Mutating a nanobody against a UPF0158 family protein

The target is a UPF0158 family protein from Bullifex porci.

Target sequence: MKVNVKEIAQELQTLSDEDCFYYNKTTGELEYFNSEQENPNDLDIDEIDEDENFVALPSKYSIDDYGIMKDFMFAQKDKKIHDAIYDAIHQKGAFRKFRQVIEQAGILQKWYEFRDKEYEDIVKEWCETNGLEWE

Starting nanobody, numbered sequentially along the chain: QVQLQESGGGLVQPGGSLRLSCAASGSISDADFVGWYRQPPGKQREWVATIFDESYTYYADSVKGRFAISRDNAKNTVYLQMNDLKPEDTAVYYCNAMLQGSRSWGQGTQVTVSS

Predicted complex (target, then binder):
Amino acid sequence: MKVNVKEIAQELQTLSDEDCFYYNKTTGELEYFNSEQENPNDLDIDEIDEDENFVALPSKYSIDDYGIMKDFMFAQKDKKIHDAIYDAIHQKGAFRKFRQVIEQAGILQKWYEFRDKEYEDIVKEWCETNGLEWE
Amino acid sequence: QVQLQESGGGLVQPGGSLRLSCAASGSISDADFVGWYRQPPGKQREWVATIFDESYTYYADSVKGRFAISRDNAKNTVYLQMNDLKPEDTAVYYCNAMLQGSRSWGQGTQVTVSS
């Protein structure tokens, strides 16, 4: 089975700290778990973690969303936009202020495309680390 | 897509220096930014330094004042000068470039700081 990078990347963007997904190597499907809720498939998380047929997706802890904003700032060649983002992400409420700057500069869609590609790269690296083919 | 190759790693004593090189197969002057990351043994890869423009360089707090990133567009190469090396700097160092929204990684070069 080949991993669908875009689908997995979109799922990762919706995760909270409590959410866990496992990729089923036999079916190519995701098995969803929430650490704050009873498992919907009646599966034992400890058994899933030990089963080579299931591969845990990257956790939200491992994803550096602040780093993604910083890299987007580095990619802005317009120095006024670059400096506005710099100021925004170095204040309290960085994500909200970043969003405001991006909207006011008219580059919100560019940000979404950038973030989506970054998440896809995270999924590709996860695939390579776990010996998974992807498409 | 840009292909990146790191070199310059090795074994060095604490307090020593190394210069890492990242040679690119495509034009590095067209990259949005170029940076260095490192992965210490048993830890996640962490950001080290980024060069956005020749006037704009950024560093992680742990290396500020000891490391210097630079680039030579004529040689299509980015450098990381590492001075006053410490055992905690031991890691595989990776070069990374962002070109038109596409990220490329090198294969890595090992730096070991040990007496």

All structures and binding effects described here are computed predictions, not measurements.

What does Y56S, which replaces a large aromatic side chain in the binder's CDR2 with a small polar one, do to binding?

Result: Y56S is predicted to boost binding, and this design becomes the baseline. Y56 only grazes target K79, H82 and D83, and serine makes no lasting contact. Nearby, binder Y58 gains packing against target M73, while binder F52 loses it against target K77. Removing a ring that contributes little may let its neighbors settle differently.

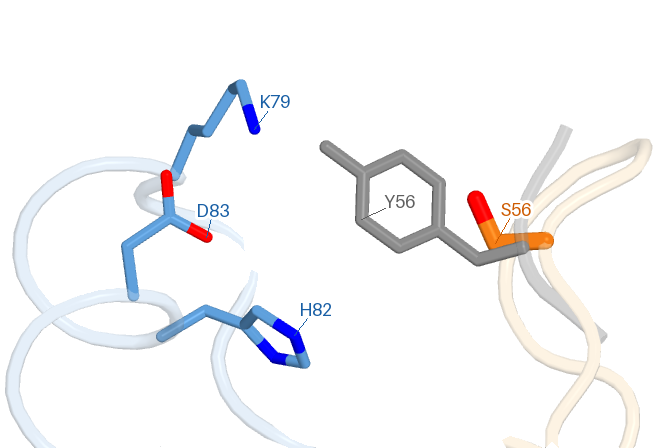
Y56S beside target K79, H82 and D83, with the old side chain in gray, the new one in orange and target residues in blue. Each close-up shows one of several predicted models, with close polar atoms joined by dashes; the text goes by what most predictions agree on, which may be fewer bonds.

How does the binder fare with V34M, a longer hydrophobic side chain in CDR1?

Result: By the model, this design is far less likely to bind, so the baseline stands. V34 has no stable contact with the target, yet with methionine the binder cannot be placed reliably. The contacts do not explain this, though the longer chain might disturb the nanobody's own packing.

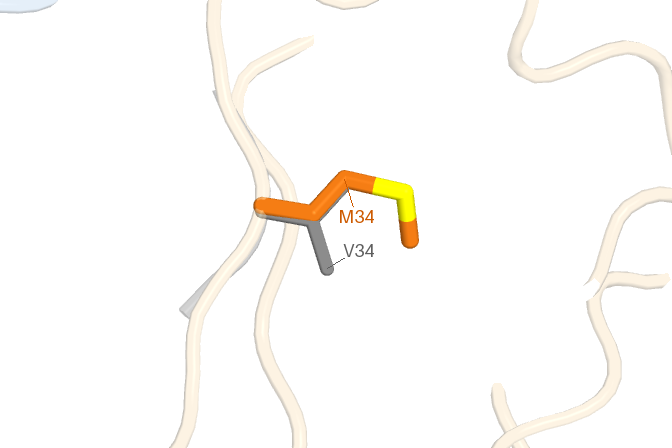
V34M overlaid on the baseline pose, with no target residue near enough to show.

What happens when M98L and G101N are made together in CDR3?

Result: The pair is predicted to diminish binding sharply and is dropped. In the baseline, binder M98 rests against target F114, and binder G101 makes a backbone hydrogen bond to target K117. The mutant has no dependable bound arrangement. Branched leucine may fit the ring poorly, or the loop may need glycine's backbone freedom, but the two effects cannot be separated.

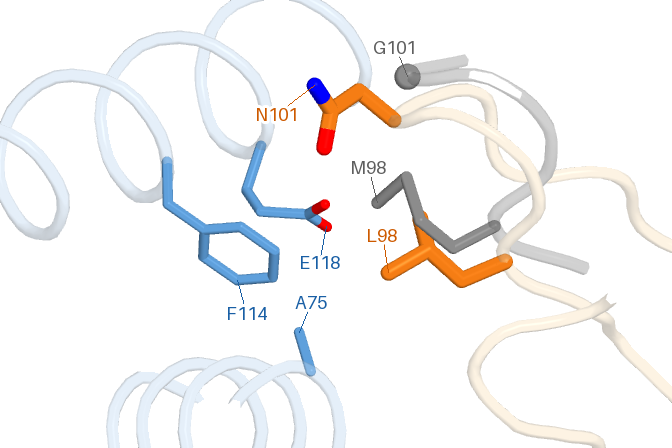
M98L and G101N with target A75, F114 and E118.

What is the effect of D32M, which removes a negative charge from CDR1?

Result: The design is much less likely to bind, by the model, and D32 stays. This aspartate lies against target A75 and forms a salt bridge with target K77. Methionine cannot pair with the lysine's charge, which may be part of why no convincing complex emerges.

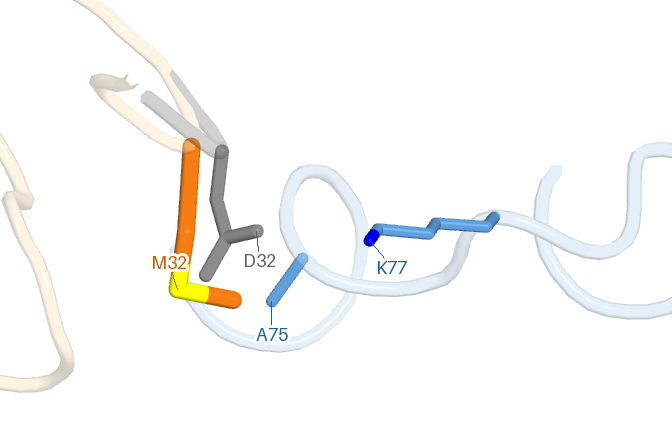
D32M with target A75 and K77.

How does combining T57A in CDR2 with L99W in CDR3 turn out?

Result: Together they are predicted to boost binding, and both join Y56S in the baseline. Neither position touches the target consistently, before or after mutation, so the contacts leave the gain unexplained. An effect on loop shape is possible, and neither mutation can be credited alone.

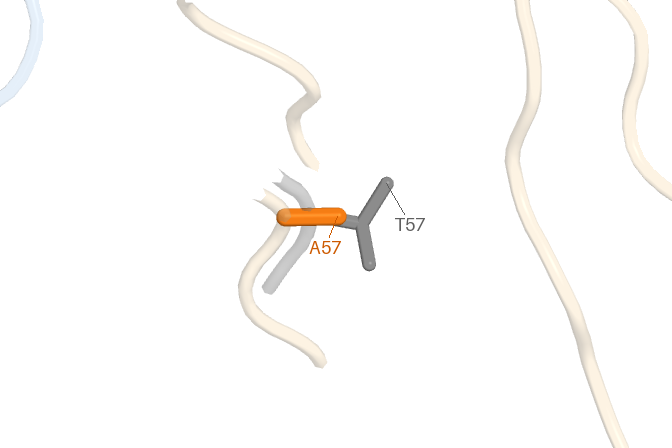
T57A, with no target residue close enough to draw.

What follows from enlarging a CDR1 ring with F33W while removing a CDR2 ring with F52T?

Result: The model makes this design far less likely to bind, and neither mutation is kept. Binder F33 sits against target D71, F74 and A75, and binder F52 against target F74 and H82. With both changed, the binder finds no clear position. Tryptophan may crowd this helical surface, threonine may cover too little of it, or both.

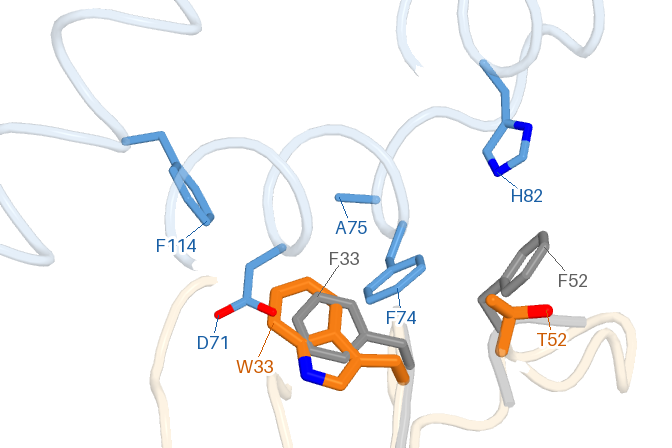
F33W and F52T among target D71, F74, A75, H82 and F114.

What about D32I, which puts a branched hydrophobic residue in CDR1?

Result: D32I is predicted to diminish binding greatly, leaving the baseline as it is. Here binder D32 touches target A75 and has a backbone hydrogen bond with target K77, while the mutant's placement is uncertain. Since methionine also fares badly, a short acidic side chain probably suits the lysine's surroundings better than a greasy one.

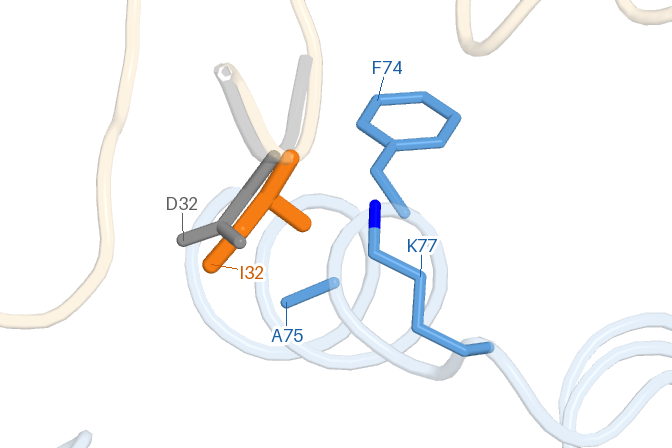
D32I superimposed on the baseline pose, near target F74, A75 and K77.

Does adding a methyl group in CDR3 through S102T change anything?

Result: The design is about as likely to bind as the baseline, by the model, and S102 is retained. Serine and threonine both hydrogen-bond to target K117. Each has a hydroxyl group, and the extra methyl seems to be tolerated without adding anything.

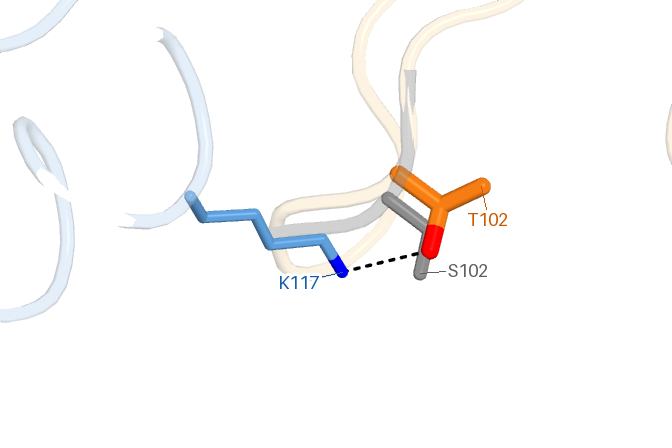
S102T next to target K117.

How does the design respond to A31G, which takes a methyl group out of CDR1?

Result: Predicted binding diminishes steeply, so A31 remains. This alanine only brushes target K77, which hardly explains why the glycine version lacks a well-defined complex. Glycine may loosen the loop that presents binder D32 and F33.

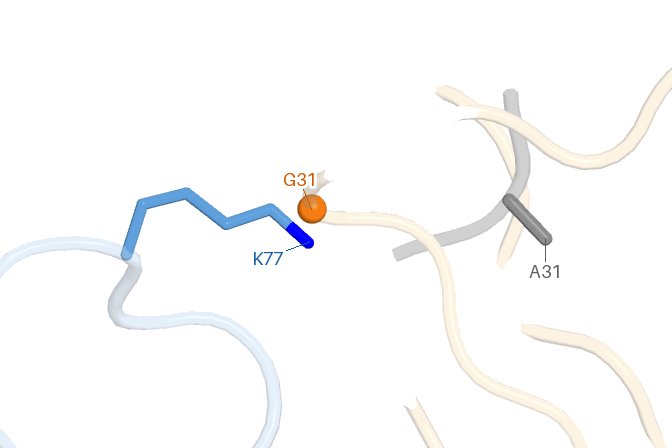
A31G overlaid on the baseline pose, beside target K77.

What comes of F33M, which trades a CDR1 ring for a flexible chain?

Result: By the model, the mutant is much less likely to bind, and it is set aside. Binder F33 lies against target D71, F74 and A75, whereas methionine yields no trustworthy binding position. Hydrophobicity alone appears insufficient, perhaps because this patch suits a flat, rigid ring.

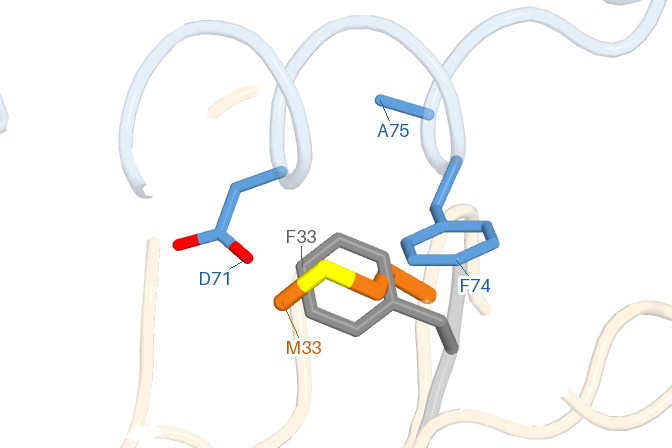
F33M with target D71, F74 and A75.

What does removing a CDR2 charge with E54S do?

Result: Predicted binding is essentially unchanged, and the baseline keeps E54. Neither glutamate nor serine holds a contact with the target, which suggests that this charge matters little.

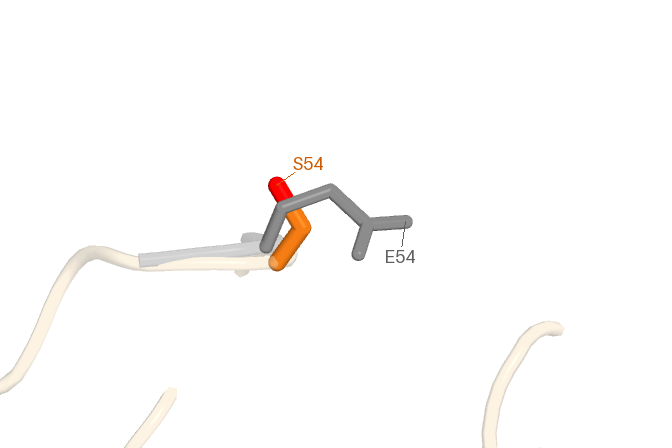
E54S, with no target residue within drawing range.

How does T50W, a much bulkier side chain in CDR2, affect the design?

Result: T50W is predicted to diminish binding severely and is not adopted. Binder T50 nestles against target F74, and with tryptophan the model cannot settle on a complex. The large ring probably lacks room so close to the target's helix.

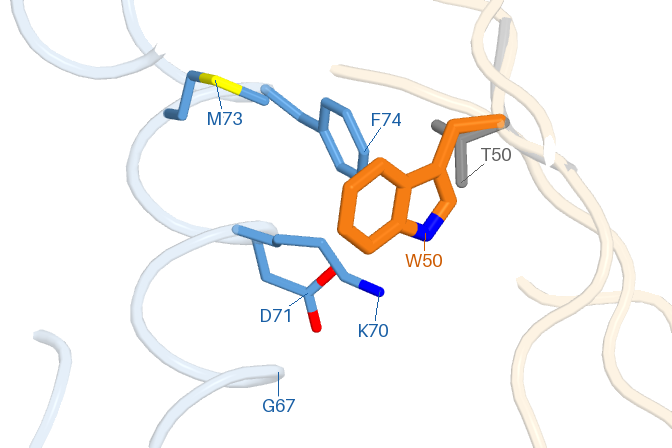
T50W laid over the baseline pose, with target G67, K70, D71, M73 and F74.

And what does T50L, a medium-sized hydrophobic residue at the same position, bring?

Result: This design too is far less likely to bind, by the model, so T50 stays. Leucine might seem a natural partner for target F74, but threonine's contact gives way to an uncertain placement. Both replacements are larger and lack the hydroxyl, so size, polarity or both may matter.

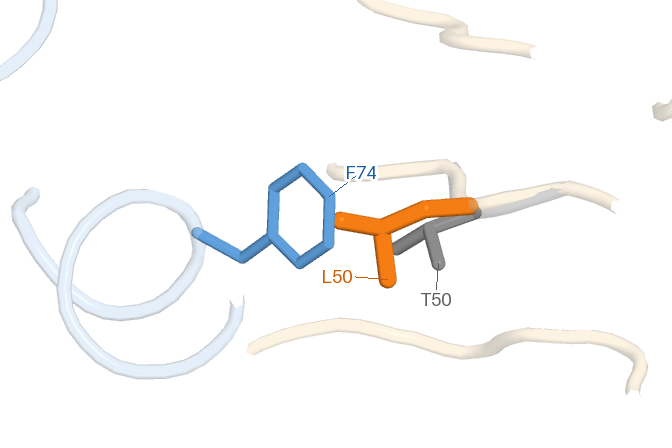
T50L placed on the baseline pose, next to target F74.

What happens with F52L, which swaps a CDR2 ring for a branched aliphatic side chain?

Result: The design is more likely to bind, by the model, and F52L enters the baseline. Binder F52 touches target F74 and H82, while leucine keeps only the F74 contact. Binder Y58 also loses its packing against target M73. Lost contacts do not explain a gain, but leucine may fit more comfortably beside target F74.

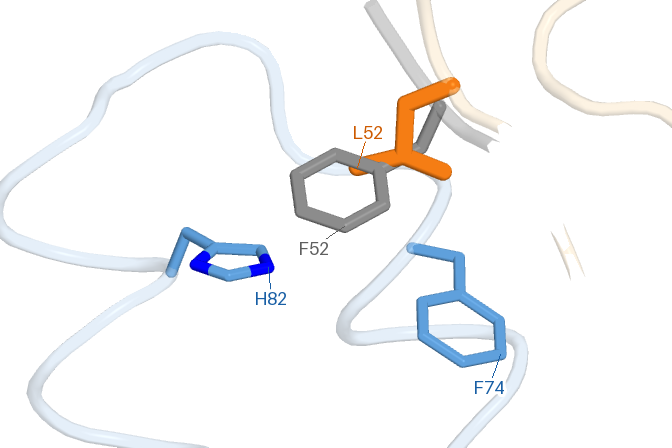
F52L with target F74 and H82.

How does a similar swap in CDR1, F33I, play out?

Result: F33I is predicted to diminish binding by a wide margin, and the baseline is unchanged. Isoleucine still meets target D71 and F74 but loses phenylalanine's contact with target A75. A new backbone hydrogen bond between binder Q100 and target K117 does not compensate. As with methionine, the likely shortfall is the shape and reach of the ring.

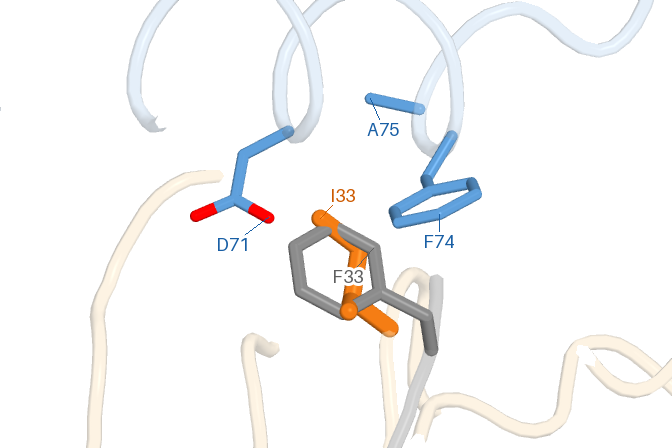
F33I with target D71, F74 and A75.

The best design overall carries F52L, Y56S, T57A and L99W. By the model, it is far more likely to bind than the starting nanobody, although confidence in its interface is only moderate.

Final sequence: QVQLQESGGGLVQPGGSLRLSCAASGSISDADFVGWYRQPPGKQREWVATILDESSAYYADSVKGRFAISRDNAKNTVYLQMNDLKPEDTAVYYCNAMWQGSRSWGQGTQVTVSS

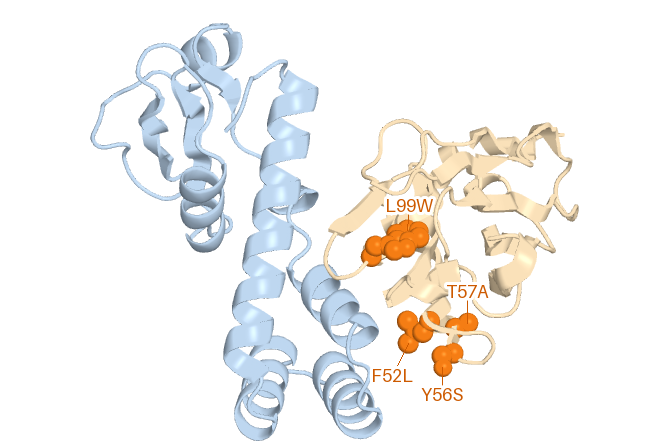
The whole final complex, with the target in pale blue, the binder in pale orange and the side chains that differ from the start as orange spheres.

Against this target, the predictions favor a close, largely hydrophobic fit around target F74, supplied by binder F33, W47, T50, L52 and Y58. Among the residues tried, they prefer phenylalanine at 33, compact threonine at 50 and leucine at 52, with serine over tyrosine at the peripheral position 56. Binder Y58 also rests against target H82 and Y86 and hydrogen-bonds to the histidine, a dual role suited to tyrosine.

Beyond this patch, the modelled interface pairs binder R45 with target E125, and binder R103 with target D71 and E118, which suggests keeping both positive charges. Binder Q44 meets target Y61 and S62. These binder positions, like W47 and Y58, are untested by mutation. Binder M98 and G101, which engage target F114 and K117, fare better than their joint replacement, and the pair A57 and W99 is favored despite having no lasting contact.

The predictions argue against larger hydrophobic residues at binder position 50, hydrophobic replacements for D32 and loss of the ring at 33. They also disfavor glycine at 31 and methionine at 34, so a residue with little or no target contact is not necessarily free to change.